# Editing a minibinder against a bacterial nucleotidyl transferase domain

The target was a bacterial polymerase nucleotidyl transferase domain-containing protein.

Target sequence: MINTEKIVIERFKTLLSERIGFHKLILFGSRARGEADPDSDLDVLVILDNQPTDSVRELISDCAWEAGFQYGIVVVPIVFSRREWEEGPERYSLLSQAVQAEGIPI

Starting binder: QSDEEFLIEFYELQREAFKLMQNPSAEEVEELLEEVDEILEEIEEGGYSEVIYRLFAQFKRKLEKILRKLKKQQ

Structure prediction before any mutation:
């Protein structure tokens, strides 16, 4: 059985892989915790090999919009380069701590 | 506001934008853009995460593209 959440996740991943190179995608937030209702957002950490340019950020945003639009599911892409994720100050944020505690590779 | 509260607001605004696209109006998109601009100012003034700032900035760019298409079709 395929649920809408899984369809949107696979669509987002497919759109990204066709348009950019990424290192990792990690689901986090209420859906990763199993606490989501059907219209909860899809929080996805997008880790890139290199520092994202503005055009790459725009492509990621477009992929998120396209993946969720017809299902009314908001995909929230949080973008880091690999260096930022592994070495940067954002790794100590509450958001980053949530990803480390509950994130599910997708 | 915290990063988490901004994420909730991002979710709510994008969900509103999805609804608007069912019967799009330049005036409604302009109102949404004004709201996003206020949030970007709040994030910048409060020294909040650049990650959160960039999320709203890309949403703003998306709304601007939508607005341009709507005005060309008028």
């Amino acid at each position: 059985m395929i649920n809408t959440e899984k369809i949107v996740i696979e669509r987002f991943k497919t759109l990204l892989s066709e348009r950019i190179g990424f290192h990792k995608l990690i689901l986090f937030g209420s859906r990763a915790r199993g606490e989501a209702d059907p219209d909860s957002d899809l929080d996805v950490l997008v880790i890139l090999d290199n520092q994202p340019t503005d055009s790459v950020r725009e492509l990621i945003s477009d992929c998120a919009w396209e993946a969720g639009f017809q299902y009314g599911i908001v995909v929230v892409p949080i973008v880091f380069s690999r260096r930022e994720w592994e070495e940067g100050p954002e790794r100590y944020s509450l958001l980053s701590q949530a990803v480390q505690a509950e994130g599910i590779p997708i | 506001q915290s990063d988490e509260e901004f994420l909730i607001e991002f979710y709510e605004l994008q969900r509103e934008a999805f609804k608007l696209m069912q019967n799009p109006s330049a005036e409604e998109v302009e109102e949404l853009l004004e709201e996003v601009d206020e949030i970007l100012e709040e994030i910048e003034e409060g020294g909040y995460s650049e990650v959160i700032y960039r999320l709203f900035a890309q949403f703003k760019r998306k709304l601007e593209k939508i607005l341009r298409k709507l005005k060309k079709q008028q």

Every structure and binding outcome here was computed, not measured.

## 1. R15K, A17V, F18V

All three edits fell in the binder's first helix. R15 formed a salt bridge with the target's D39 and touched its V74, A17 rested against its W65, and F18 covered its W65, G68, F69, G72 and V74.

The result was a large predicted loss, with no reliable pose. Valine probably covered less of that greasy patch than phenylalanine, though any of the edits could have contributed.

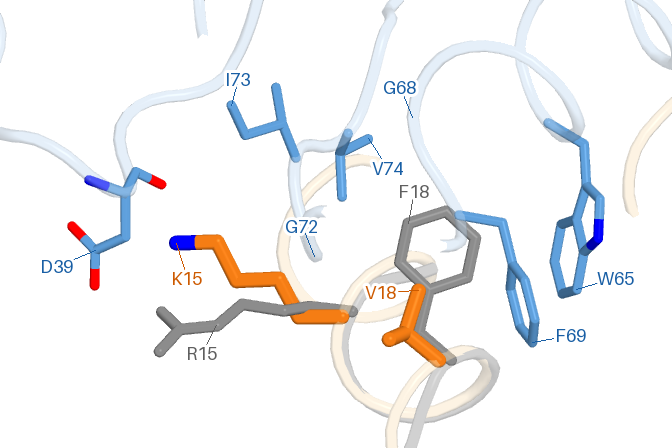
F18V and R15K overlaid on the earlier pose near target D39, W65 and F69, with old side chains gray, new ones orange and target residues blue. The close-ups each come from a single predicted structure, whose polar contacts are dashed; the text counts only contacts that most of the models share.

## 2. A17E, L55M, F59Y

A17 lay against the target's W65. In the binder's third helix, L55 met the target's V76 and P77, while F59 only grazed W65.

Predicted binding fell sharply, and the pose became uncertain. A charged glutamate may have been a poor neighbor for the tryptophan ring.

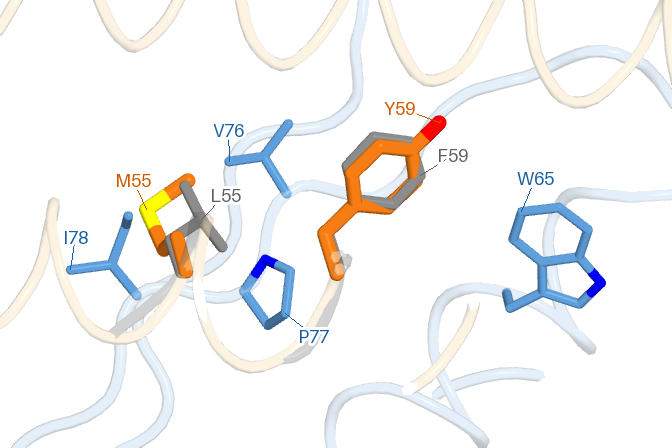
L55M and F59Y overlaid on the earlier pose beside target W65, V76 and P77.

## 3. F18V, R54G, Q58D

Alongside F18, this variant changed R54, which lay against the target's like-charged R57, and Q58, which touched the target's R57, E58 and S61 and hydrogen-bonded to the E58 backbone.

A large predicted loss followed, without a dependable structure. Glycine can destabilize a helix, and aspartate may have repelled the target's E58.

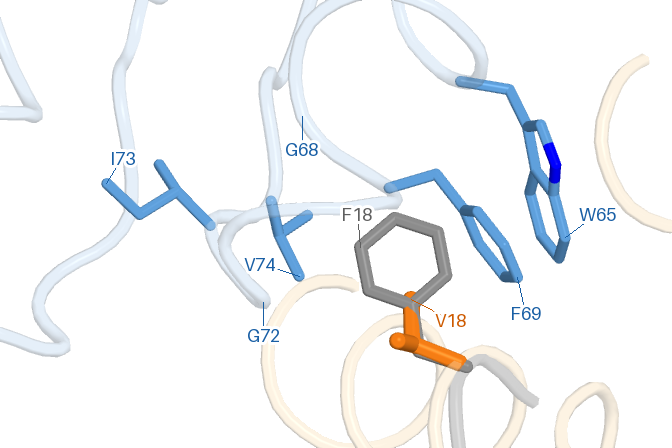
F18V overlaid on the earlier pose near target W65, F69 and V74.

## 4. F18L, K65H

F18 covered the hydrophobic patch around the target's F69, and the binder's K65 formed salt bridges with the target's E58 and D62.

This was another large predicted loss, with no trustworthy placement. Leucine lacks a flat ring, and histidine, shorter than lysine and mostly neutral, would struggle to keep both bridges.

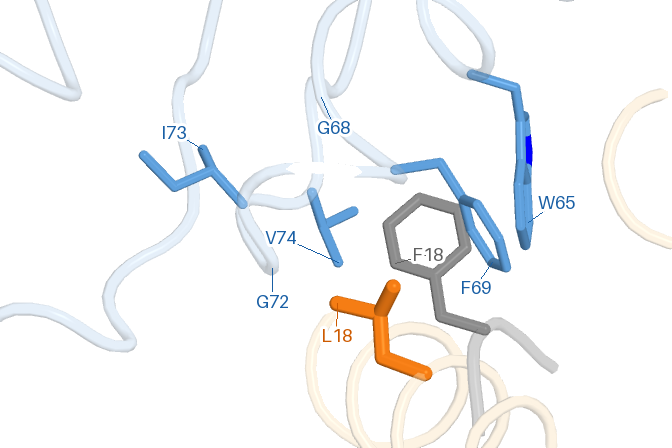
F18L beside target W65, F69 and V74.

## 5. L7R, Q58G, K62R

In the first helix, L7 brushed the target's V76, I78 and L95. In the third, Q58 lay across the target's R57, E58 and S61, while K62 paired with its D62 and touched its W65.

The variant showed a clear predicted loss. R62 kept the lysine's contacts, but neither R7 nor G58 held one steadily. The binder shifted: its F10 left the target's V76, and its Y11 traded the target's D39 and D41 for V76 and P77. Losing the glutamine side chain may have loosened the fit.

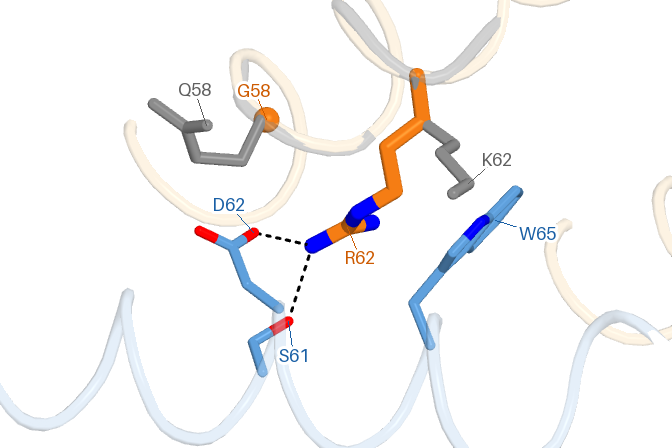
K62R and Q58G near target S61, D62 and W65, with the old binder overlaid on the new pose.

## 6. L7M, F18M

Methionine replaced both L7, which barely reached the target, and F18, which sat snugly by the target's W65 and F69.

The predicted loss was large. M7 only skimmed the target's I78. M18 reached the target's W65, F69, I73 and V74, but no longer G68 or G72. The binder's K62 gained a hydrogen bond, while Q58 lost one and I66 left the target's W65. A flexible chain probably could not match the ring's fit over the two glycines.

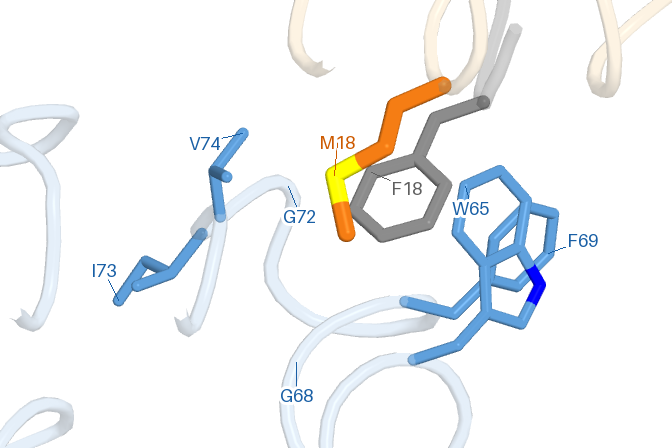
F18M among target W65, G68, F69 and G72.

## 7. F18H, E50N, V51L

F18 changed together with two third-helix residues: E50, barely in contact with the target's E90, and V51, which touched its I78, F80 and E90.

Modelled binding dropped steeply, leaving no convincing pose. Histidine's ring may have been too small and polar for the phenylalanine's site.

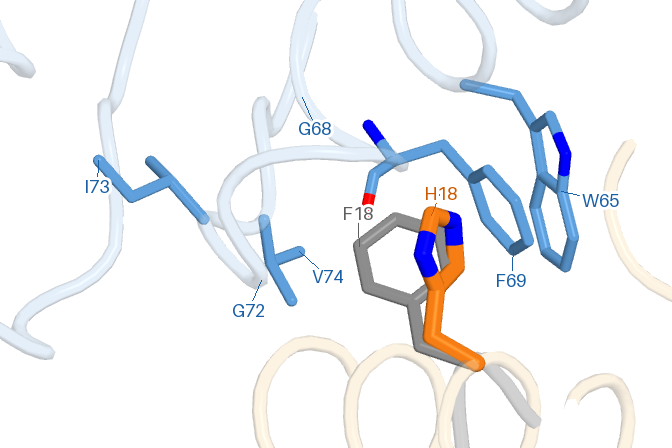
F18H overlaid on the earlier pose near target W65, F69 and V74.

## 8. R15E, F18I

R15 paired with the target's D39, one helical turn from where F18 met the target's aromatic residues.

The pair brought a large predicted loss and an unresolved pose. Glutamate would face another negative charge, and branched isoleucine probably fitted the patch poorly.

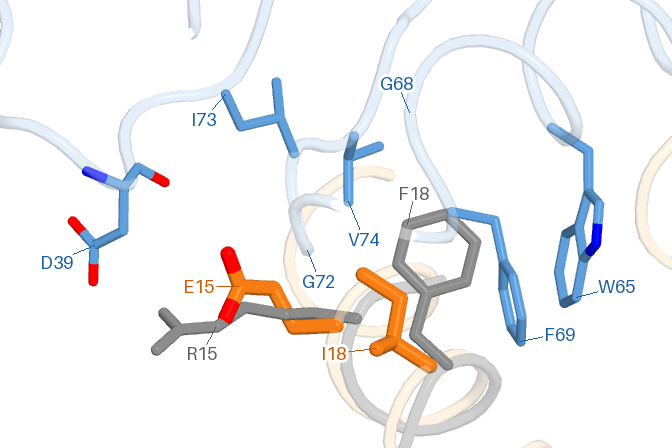
F18I and R15E overlaid on the earlier pose near target D39, W65 and F69.

## 9. F18L, Q58F

This variant removed the ring that met the target's F69 and added one at Q58, beside the target's R57, E58 and S61.

Again the predicted loss was large and the placement unreliable. The added ring would have faced polar surroundings, without a side chain able to hydrogen-bond.

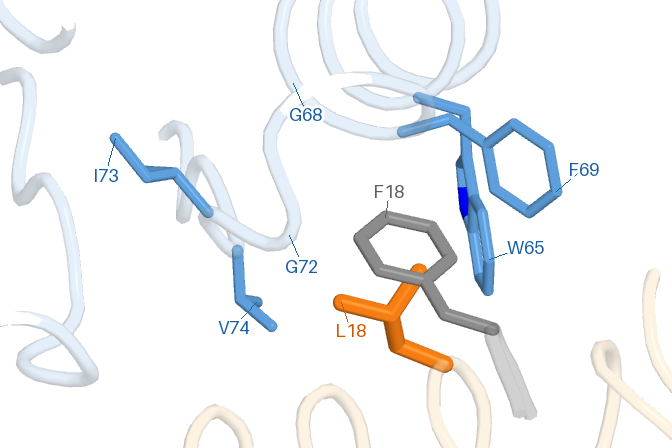
F18L near target G68, F69 and G72.

## 10. F18Q, L55R, F59Y

F18 and L55 both met hydrophobic target surfaces, around F69 and V76 respectively. F59 lightly touched the target's W65.

No credible complex emerged, and the predicted loss was large. Polar or charged groups at those two greasy sites were probably costly to bury.

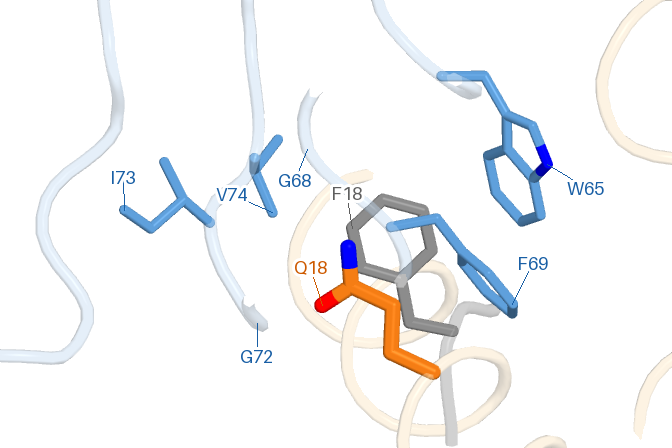
F18Q beside target W65, F69 and V74.

## 11. F18T, R54G

F18 lay over the target's G68 and G72, while R54 rested against its R57.

Predicted binding was far weaker, with no settled pose. Any relief from charge repulsion was presumably outweighed by lost packing or a less stable helix.

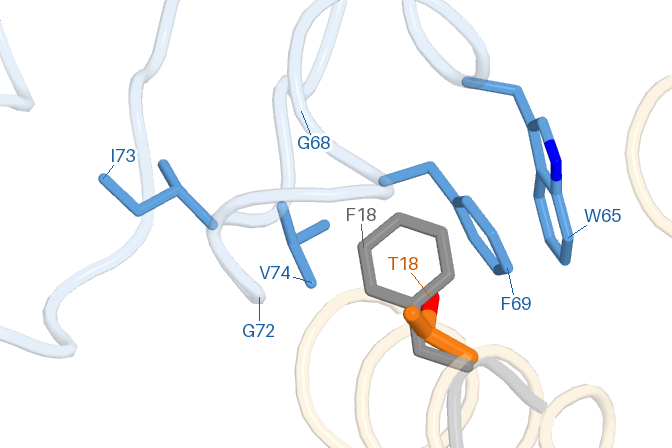
F18T overlaid on the earlier pose near target G68, F69 and G72.

## 12. R15S, F18A, F59A

Three large side chains shrank: R15, partner of the target's D39, and F18 and F59, which touched its W65 firmly and faintly, respectively.

The outcome was a large predicted loss with an uncertain structure. The small replacements probably left too little surface against the target.

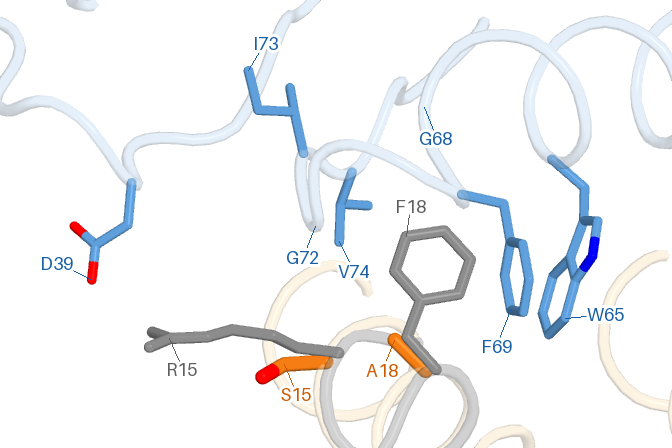
F18A and R15S overlaid on the earlier pose near target D39, W65 and V74.

## 13. A17M, S49K, L55M

A17 touched the target's W65, loop residue S49 grazed its E90, and L55 sat on its V76 and P77.

This too gave a large predicted loss and no firm pose. Like valine and glutamate, methionine may have been too big for position 17, though none was tried alone.

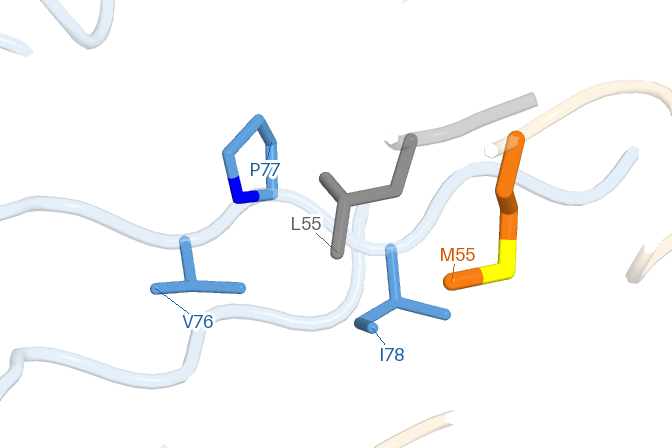
L55M beside target V76, P77 and I78.

## 14. R54I, L55I, K62F

Along the third helix, R54 met the target's R57, L55 its V76 and P77, and K62 its D62 and W65.

The predicted loss was severe, and the binder could not be placed reliably. Phenylalanine cannot form the lysine's salt bridge, and adjacent isoleucines may have suited the helix less well.

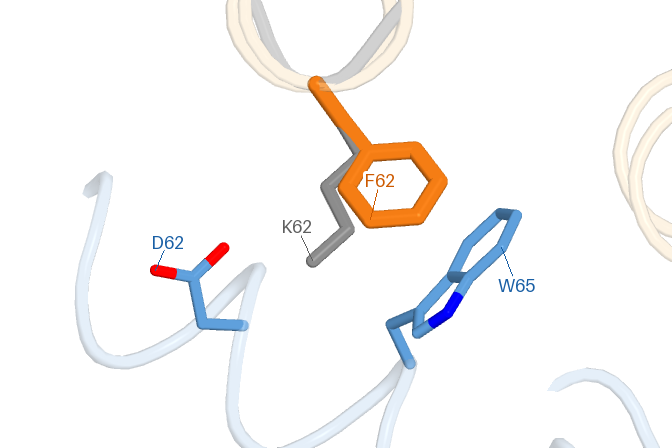
K62F overlaid on the earlier pose beside target D62 and W65.

## 15. Y11K, Q14V

In the first helix, Y11 hydrogen-bonded to the backbone of the target's D39 and touched its D41 and V74. Q14 lay against the target's W65 and V74.

This variant gave a clear predicted gain and became the best design so far, carrying both edits forward. K11 touched the target's D41 and V76 and formed a salt bridge with D43, while V14 rested on V74. Lysine plausibly suited the acidic cluster and valine its hydrophobic neighbor, but their contributions could not be separated.

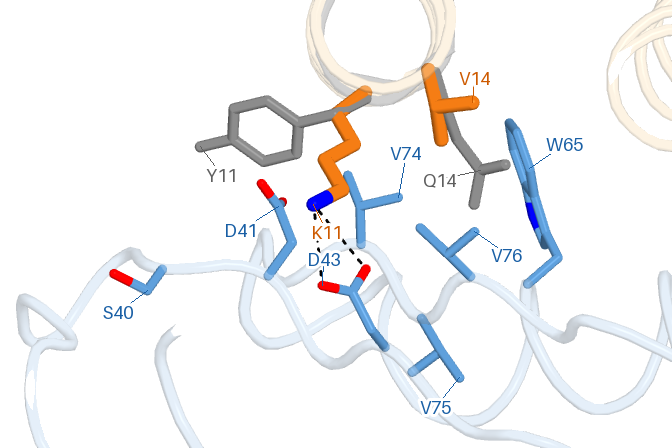
Y11K and Q14V near target D41, D43, V74 and V76.

## 16. V51T, R54Y, K62R

In the best design so far, V51 touched the target's I78 and F80, R54 lay against its R57, and K62 met its D62 and W65.

A clear predicted gain followed, and all three edits were kept. T51 touched only I78, R62 preserved the lysine's contacts, and the binder's Q58 gained contact with the target's E58. Y54 lay against R57, probably easing repulsion while keeping the packing that glycine or isoleucine might not supply. No edit was isolated, and K62R had also appeared in variant 5's predicted loss.

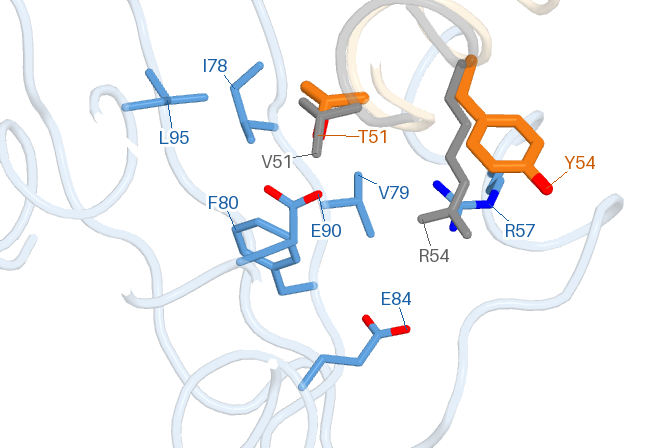
V51T and R54Y near target R57, I78 and F80.

## What this target wants from a binder

The best design overall combined Y11K, Q14V, V51T, R54Y and K62R, with a confidently modelled interface and a large predicted gain over the start.

Final binder: QSDEEFLIEFKELVREAFKLMQNPSAEEVEELLEEVDEILEEIEEGGYSETIYYLFAQFKRRLEKILRKLKKQQ

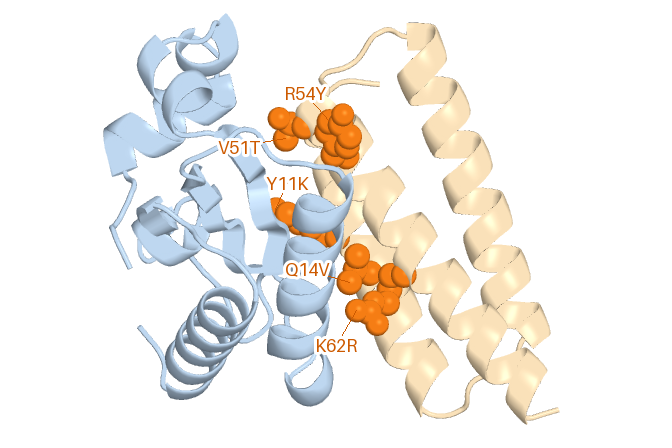
The final complex, with the target pale blue, the binder pale orange and changed side chains as orange spheres.

The predictions favor hydrophobic cover for the target's W65, F69, V74 and V76, supplied by the binder's F10, V14, A17, F18, M21, L55 and I66. Phenylalanine at 18 looked especially important: every variant replacing it suffered a large predicted loss, though always alongside other edits.

Around that core, they favor positive binder residues facing target acids: K11 with D41 and D43, R62 with D62, and K65 with E58 and D62. Facing the target's R57, they favor neutral Y54 and polar Q58, with small T51 against its I78.

They argue against shrinking F18, enlarging A17, replacing L55 or R15, putting glycine in the third helix, or removing the positive charge at binder positions 62 and 65.